# Designing a nanobody against a HicB family antitoxin

The target is a type II toxin-antitoxin system HicB family antitoxin from a Chloroflexota bacterium.

Target sequence: MKRSLDDYLSLRYEFHVIPDPDGLPAYVVLFPDLPGCLTQVERLDEVIPMAEDVRRLWLETAYEQGLEIPLPGSQAAAQLAST

Starting nanobody, numbered sequentially along the chain: QVQLQESGGGLVQAGGSLRLSCAASGGDVIIFFMAWFRQAPGKAREFAAGINTARGTTDYEDSVKGRFTISRDNAKNTMYLQMNSLKPEDTAVYYCAASSRPALWNPSDESEYDYWGKGTQVTVSS

Folding the sequences together gives this model.
Amino acid sequence: MKRSLDDYLSLRYEFHVIPDPDGLPAYVVLFPDLPGCLTQVERLDEVIPMAEDVRRLWLETAYEQGLEIPLPGSQAAAQLAST
Amino acid sequence: QVQLQESGGGLVQAGGSLRLSCAASGGDVIIFFMAWFRQAPGKAREFAAGINTARGTTDYEDSVKGRFTISRDNAKNTMYLQMNSLKPEDTAVYYCAASSRPALWNPSDESEYDYWGKGTQVTVSS
């Protein structure tokens, strides 16, 4: 089934906040279902706004380039299928 | 992974122009930022110009602002640097760099860029 960009933007993708062990920026924010979709922030209060910004930008760019966009939870499903 | 190929470097007299190209190929990640860094003989490599490929926004180091123009052809996944009014101090190896991160903490920081070309020499004679 084909989805519109607005459909993808409405999906709920989880993201992870990971302390940077080597520490120039303090935190990595990444979306496990969206390959390469990550950024770094210095302060915890930057996490939510940056997560929303990078999610939107990733989806918009992937959609415009005609790339396949994974659904939420697809990375967990792919890992299970490979075991 | 992603491979970056620079072209367009060469020798030019002061006041002249050159256009650098950087083609990105390979990999299955989205490239959100591309940039040119340059390294003059005996100096640290420094940011010259960058582009957010999705938003089309650009950023320039102050010494090149108004003379250099960065642009991108999304269909060809290729970035360009138009260098006008070249000066001898623009002489450097110019490196193409790319990042798959949708947002950068510091766009002028080399550590933000995961993919690098081999560089192309630009020489500006007086």
């Amino acid at each position: 089934m084909k989805r519109s960009l607005d459909d993808y933007l409405s999906l709920r993708y989880e993201f992870h906040v990971i302390p940077d062990p080597d520490g120039l920026p303090a935190y990595v924010v990444l979306f496990p279902d969206l390959p390469g979709c990550l950024t770094q922030v210095e302060r915890l209060d930057e996490v939510i706004p940056m997560a929303e910004d990078v999610r939107r930008l990733w989806l918009e760019t992937a959609y415009e380039q005609g790339l396949e966009i994974p659904l939420p939870g697809s990375q967990a499903a792919a890992q299970l299928a490979s075991t | 992974q992603v491979q970056l190929q620079e072209s367009g470097g060469g020798l030019v007299q002061a006041g002249g122009s050159l256009r650098l190209s950087c083609a990105a190929s390979g990999g299955d990640v989205i490239i959100f930022f591309m940039a040119w860094f340059r390294q003059a003989p005996g100096k640290a490599r420094e940011f010259a110009a960058g582009i957010n490929t999705a938003r089309g926004t650009t950023d320039y180091e102050d010494s090149v602002k108004g003379r250099f123009t960065i642009s991108r052809d999304n269909a060809k996944n290729t970035m360009y640097l138009q260098m006008n009014s070249l000066k001898p101090e623009d002489t450097a190896v110019y490196y193409c760099a790319a990042s798959s991160r949708p947002a950068l903490w510091n766009p002028s920081d080399e550590s933000e860029y995961d993919y690098w070309g081999k560089g192309t020499q630009v020489t500006v004679s007086s």

All structures and outcomes here are computed predictions, and none has been tested experimentally.

## The CDR1 and CDR3 loops

Problem: Would you expect F32Y+A103P+W105M to destabilise the binder–target complex?

Solution: Yes, it is likely destabilised severely. In the starting binder, Phe32 rests against the target's helical Leu57, Trp58 and Thr61, Ala103 makes a backbone hydrogen bond to target Thr39, and Trp105 covers target Val41 and Glu42. The variant has no reliable pose. Proline's lack of a backbone NH may matter, but any of these mutations could be responsible.

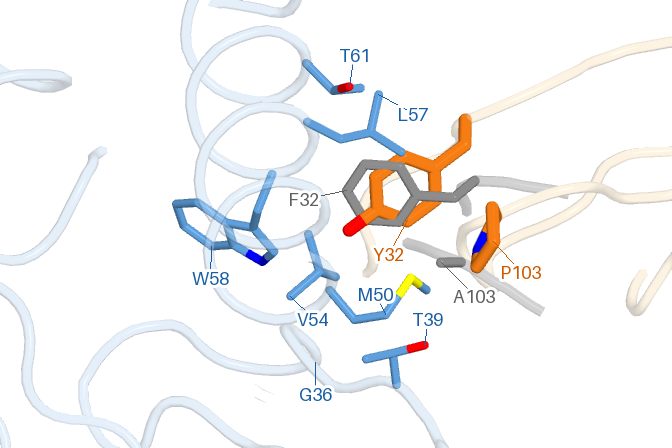
F32Y and A103P near target Thr39, Leu57, Trp58 and Thr61, with old side chains gray, new ones orange and target residues blue. Here and below, any dashes link polar atoms that lie close in one sampled model; the text follows the consensus of the predictions, so the two can differ.

Problem: Tighter or looser binding after S100T?

Solution: Looser, by prediction. Binder Ser100 only grazes target Gly36, yet with threonine the nanobody cannot be placed confidently. So faint a contact does not explain the loss.

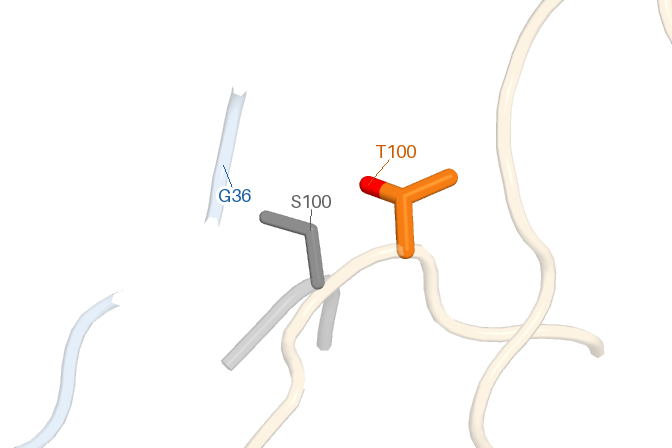
S100T beside target Gly36.

Problem: Is binding better after S100Q, or not?

Solution: Better, yes, as modelled, and this variant becomes the current lead. Binder Gln100 brushes target Gly36 just as serine does, so the contacts leave the gain unexplained.

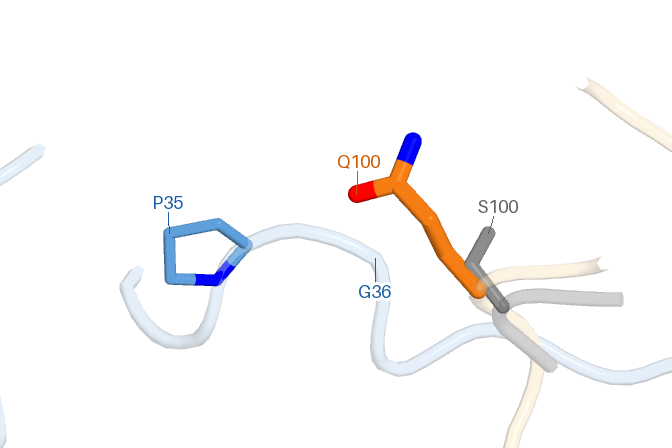
S100Q beside target Pro35 and Gly36.

Problem: Would you keep the F32I+L104F+E112K variant or drop it?

Solution: Drop it; predicted binding suffers badly. Beforehand, binder Leu104 has no steady partner and Glu112 only skims target Gln40, while Phe32 lies against the target helix. No dependable pose emerges afterwards. Losing the broad aromatic ring is a plausible cause, though it is not tested alone.

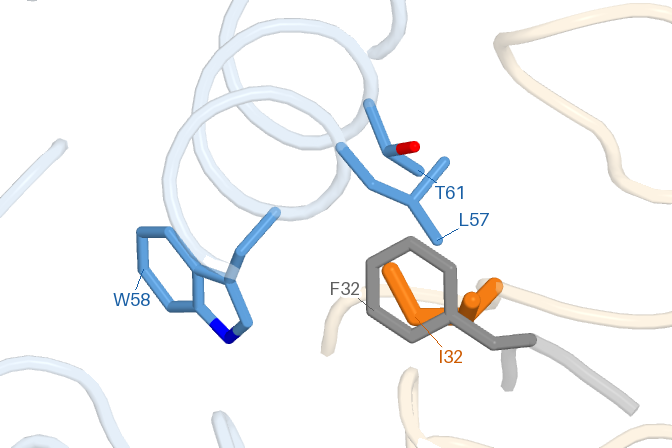
F32I with target Leu57, Trp58 and Thr61.

## CDR3 at the target's helix, strand and loops

Problem: Would you expect P102T to destabilise the complex?

Solution: No, it is likely stabilised greatly, and P102T joins S100Q in the current lead. Binder Pro102 touches target Cys37 and Val54. Thr102 keeps both, also reaches target Leu57 and Trp58, and hydrogen-bonds to the backbones of Gly36 and Leu38.

Unlike proline, threonine offers a backbone NH and a hydroxyl, which probably lets it satisfy the target's main chain while nestling among nonpolar side chains. Nearby, binder Ala103 trades its hydrogen bond to target Thr39 for packing, Arg101 loses a hydrogen bond to target Gln40, and Trp105 leaves target Glu42.

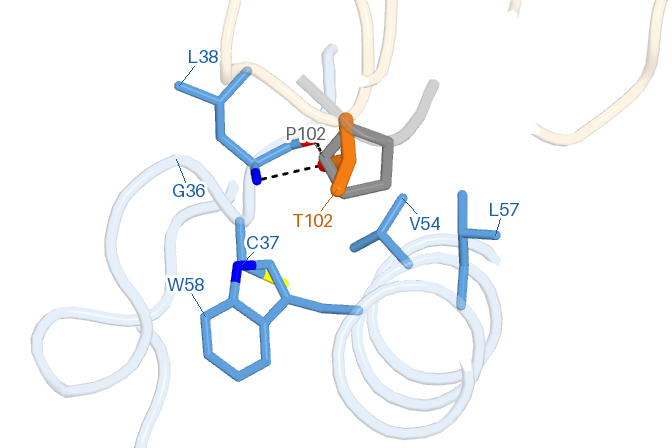
P102T among target Gly36, Cys37, Leu38, Val54, Leu57 and Trp58.

Problem: Tighter or looser binding after T102V?

Solution: Looser, the prediction says. Valine has nearly threonine's shape, with a methyl replacing the hydroxyl. It keeps the backbone bond to target Gly36 but loses the bond to Leu38 and the contact with Trp58. Other contacts shift too, but the comparison suggests that the hydroxyl earns its place.

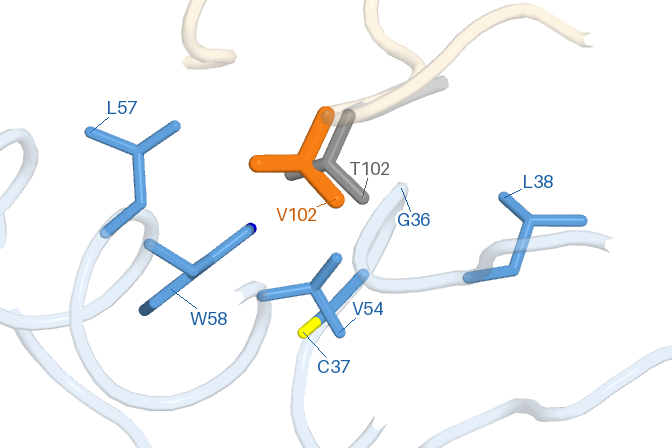
T102V with target Gly36, Leu38 and Trp58.

Problem: Is binding better after T102H, or not?

Solution: No, it is predicted to be far worse. Binder Thr102 fits between the target's Gly36–Leu38 stretch and its helix, whereas histidine yields no convincing pose. The ring is probably too bulky for that space.

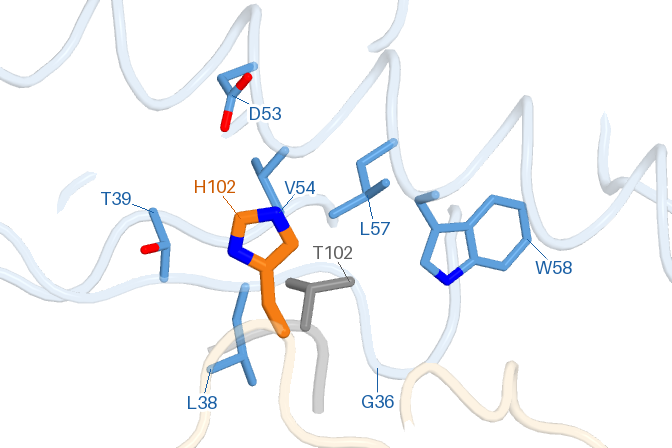
T102H near target Gly36, Leu38, Val54 and Trp58.

Problem: Would you keep the W105S variant or drop it?

Solution: Either way; modelled binding hardly shifts. Binder Trp105 now lies against target Leu24, Pro25 and Gln40, while serine merely brushes the latter two. The large ring apparently contributes little overall, though the current lead retains it.

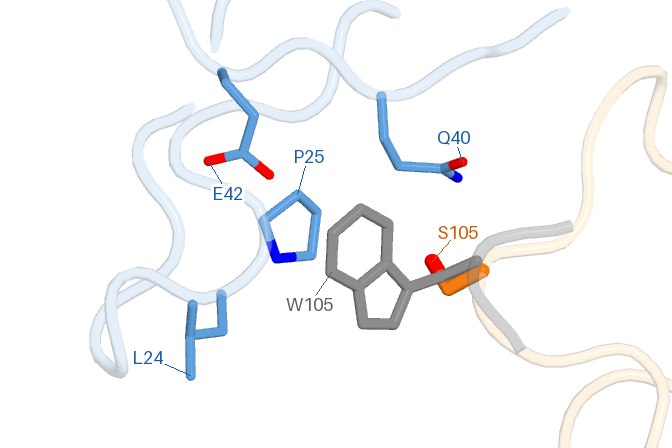
W105S with target Leu24, Pro25, Gln40 and Glu42.

## The CDR loops along the strand and helix

Problem: Would you expect A54V+R101K+A103S to destabilise the complex?

Solution: No, it is likely stabilised, and all three mutations enter the current lead. Binder Val54 presses against target Leu57, which alanine scarcely reaches, and Lys101 preserves arginine's contact with target Leu38. Binder Ser103 stays against target Thr39 and adds hydrogen bonds to Gln40, including a backbone bond. Both fuller nonpolar packing and the new polar links could help; this variant cannot separate them.

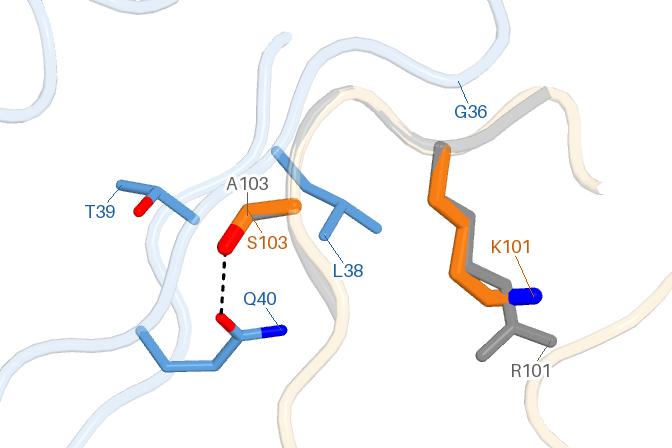
A103S and R101K along target Leu38, Thr39 and Gln40.

Problem: Tighter or looser binding after F32V+R55K+S103F?

Solution: Much looser, as computed. The binder's smaller Val32 loses target Trp58 and only skims Leu57 and Thr61. Binder Lys55, though still positive, lacks Arg55's salt bridge to target Asp53. Binder Phe103 spreads over the target strand but forfeits the hydrogen bonds to Gln40. New contacts elsewhere, including a backbone bond from binder Ile31 to target Gln65, evidently fail to compensate.

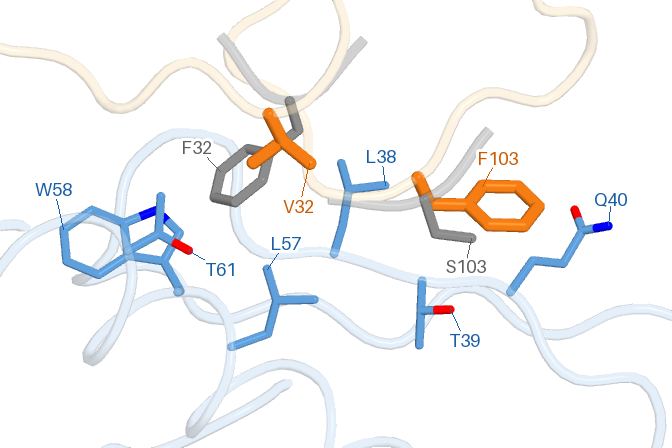
S103F and F32V with target Leu38, Thr39, Gln40, Leu57, Trp58 and Thr61.

Problem: Is binding better after F32Y alone, or not?

Solution: No, predicted binding is far worse. Tyrosine meets the same target residues as phenylalanine: Leu57, Trp58 and Thr61. Elsewhere, binder Arg55 loses its salt bridge and Trp105 gains a hydrogen bond to the backbone of target Leu24. The added hydroxyl may be awkward on this largely nonpolar patch, but the contacts do not clearly explain so large a drop.

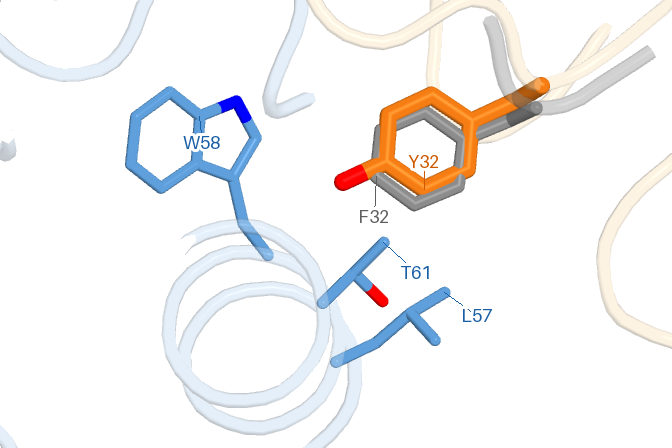
F32Y against target Leu57, Trp58 and Thr61.

Problem: Would you keep the F32R+T102A+S103R variant or drop it?

Solution: Drop it; binding is expected to suffer heavily. The binder gives up the ring facing the target helix and the hydroxyls beside target Leu38 and Gln40, and no trustworthy pose remains. Those losses, or the difficulty of accommodating long, charged arginines, could each contribute.

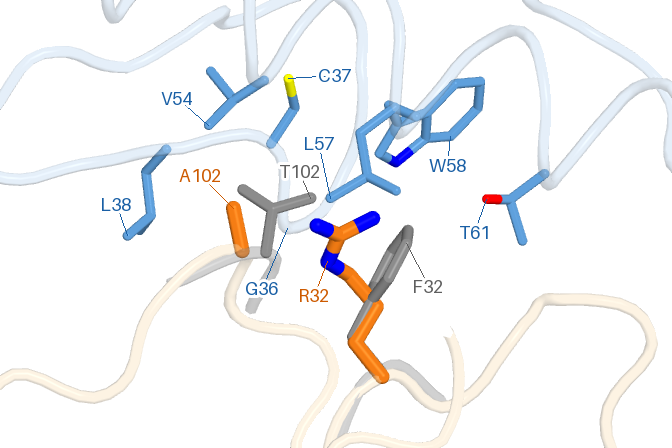
T102A and F32R laid onto the earlier design's pose, near target Gly36, Leu38, Leu57 and Trp58.

Problem: Would you expect I30V+R55G+Q100K to destabilise the complex?

Solution: Yes, it is likely destabilised a great deal. Binder Ile30 contacts target Trp58, Thr61, Ala62 and Leu67, and the shorter valine misses Trp58. Binder Gly55 cannot form the salt bridge to target Asp53, while Lys100, like glutamine, only grazes target Pro35 and Gly36. Binder Ser103 also loses its backbone bond to target Gln40. No single mutation can be blamed.

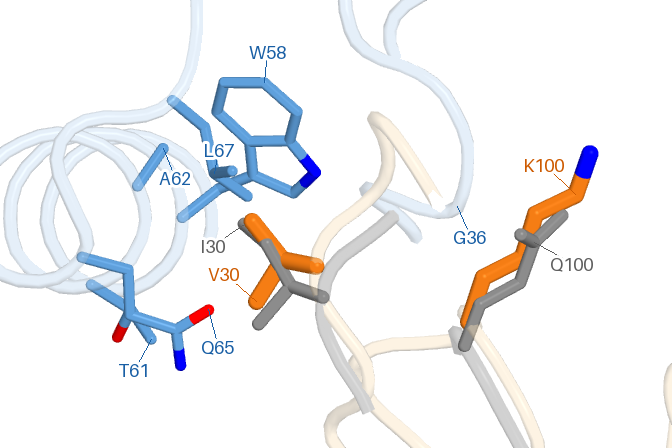
I30V and Q100K with target Gly36, Trp58, Thr61, Ala62 and Leu67.

## CDR3 and the target's Gly36–Gln40 stretch

Problem: Tighter or looser binding after V54I+K101R+S103P?

Solution: Far looser, by prediction. In the current lead these positions meet target Leu57, Leu38 and Thr39–Gln40 respectively, but the variant's placement is uncertain. Proline is a natural suspect because it removes both serine's hydroxyl and its backbone NH, although its effect is not isolated.

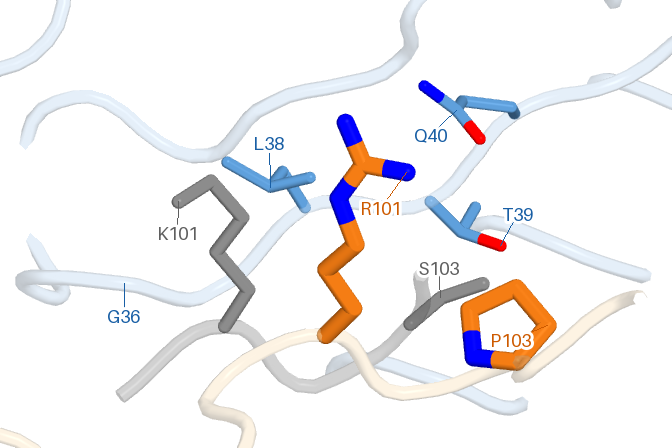
S103P and K101R beside target Leu38, Thr39 and Gln40.

Problem: Is binding better after S103A, or not?

Solution: No, it is modelled as worse. Alanine sits against target Leu38 and Thr39 but lacks serine's hydrogen bonds to Gln40. This single reversal shows that binder Ser103 helps the current lead, probably through those bonds.

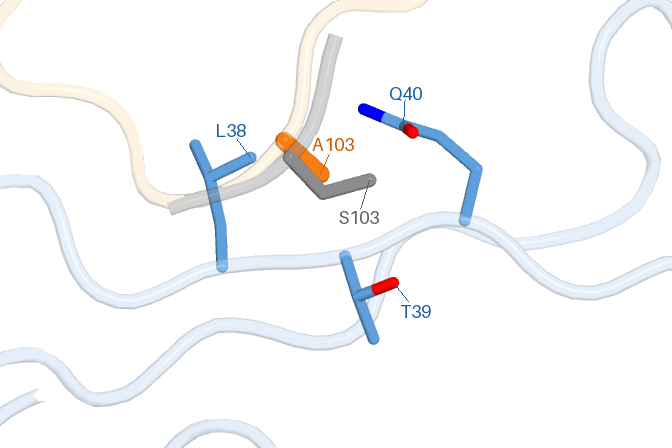
S103A along target Leu38, Thr39 and Gln40.

Problem: Would you keep or drop T102H, now made alongside binder Val54, Lys101 and Ser103?

Solution: Drop it; predicted binding again suffers greatly. Threonine's hydrogen bonds to the backbones of target Gly36 and Leu38 give way to an unresolved pose. The changed surroundings seem to offer histidine no more room.

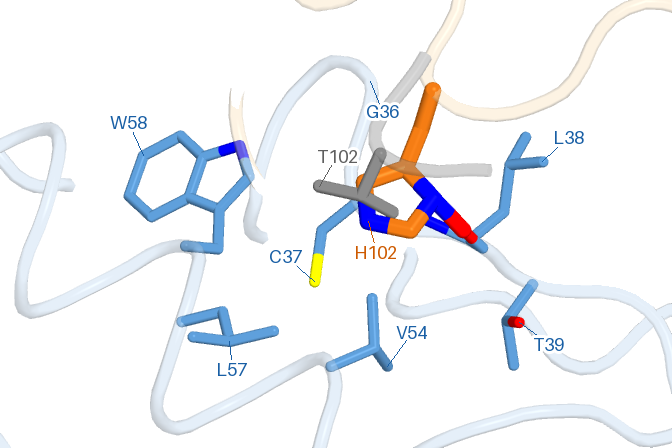
T102H among target Gly36, Cys37, Leu38, Val54 and Trp58.

Problem: Would you expect T102R to destabilise the complex?

Solution: Yes, it is likely destabilised sharply. Arginine brings length and charge to the spot where compact threonine meets target Cys37, Val54, Leu57 and Trp58. No credible arrangement is found, consistent with a cramped, mostly nonpolar site.

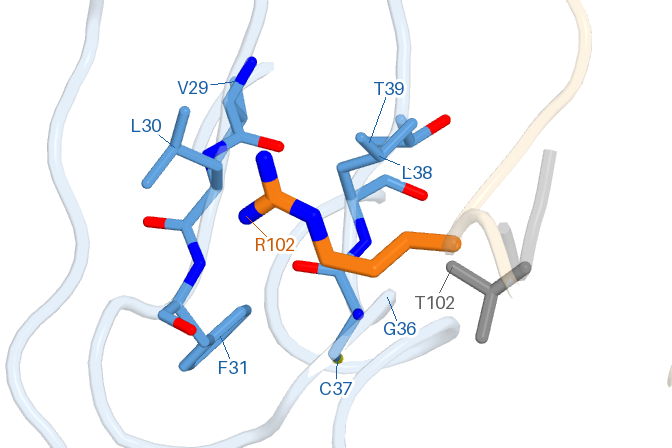
T102R laid onto the earlier design's pose, near target Val29–Phe31 and Gly36–Thr39.

## The flanks of the interface

Problem: Tighter or looser binding after I30M+L104H+W105I?

Solution: Much looser, as modelled. In the current lead, Ile30 sits on the target helix, Leu104 skims target Gln40, and Trp105 covers target Leu24, Pro25 and Gln40. The variant cannot be positioned reliably. Since W105S is tolerated in an earlier lead, losing tryptophan alone seems an unlikely explanation.

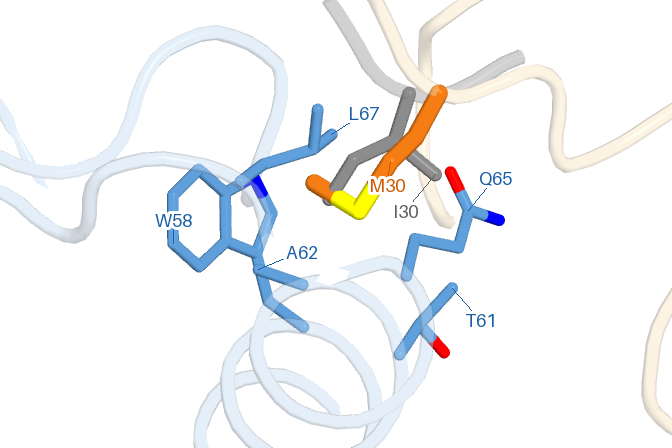
I30M near target Trp58, Thr61, Ala62, Gln65 and Leu67.

Problem: Is binding better after I30V alone, or not?

Solution: Not better; predicted binding is about unchanged, and the current lead stays. Valine holds target Thr61 and Ala62 but loses Trp58 and Leu67. Binder Arg55's salt bridge also disappears, so it may be dispensable. The large drop with I30V+R55G+Q100K therefore probably involves the other mutations or their combination.

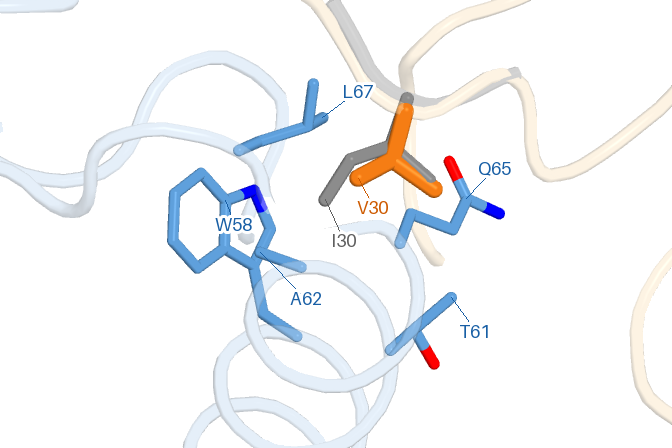
I30V near target Trp58, Thr61, Ala62, Gln65 and Leu67.

## The whole interface

The best design carries A54V+S100Q+R101K+P102T+A103S. It is predicted to bind far better than the starting nanobody, with a confidently modelled interface.

Final sequence: QVQLQESGGGLVQAGGSLRLSCAASGGDVIIFFMAWFRQAPGKAREFAAGINTVRGTTDYEDSVKGRFTISRDNAKNTMYLQMNSLKPEDTAVYYCAASQKTSLWNPSDESEYDYWGKGTQVTVSS

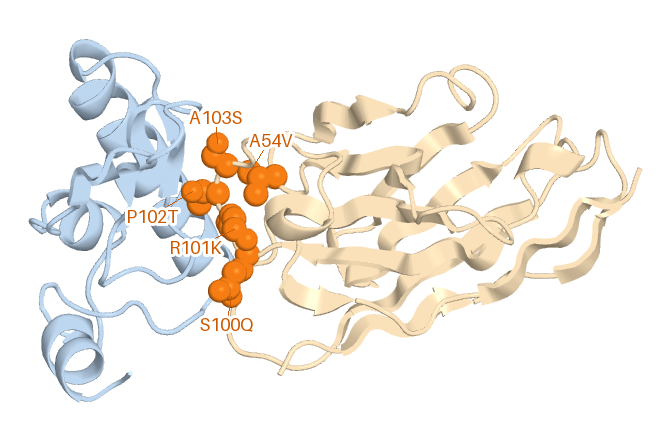
The final complex, with the target pale blue, the binder pale orange and side chains that differ from the start as orange spheres.

The predictions favor small, hydroxyl-bearing side chains at binder positions 102 and 103. Thr102 hydrogen-bonds to the target backbone at Gly36 and Leu38 while fitting against the helix, and Ser103 bonds to target Gln40. Similarly sized nonpolar replacements do worse at both. At binder position 32, they favor phenylalanine against target Leu57, Trp58 and Thr61, where even tyrosine is costly.

Around this core, the favored binder places nonpolar Val54 on target Leu57, the long Lys101 on target Leu38 and positive Arg55 opposite target Asp53, though none is tested alone. Binder Gln100 helps for reasons the contacts do not reveal. Positions 30 and 105 appear more forgiving, accepting valine and serine respectively.

The predictions argue most clearly against bulky residues at binder position 102, replacing Phe32, and removing the hydroxyls at 102 or 103. Proline or large side chains at 103 also look risky, although they appear only alongside other mutations.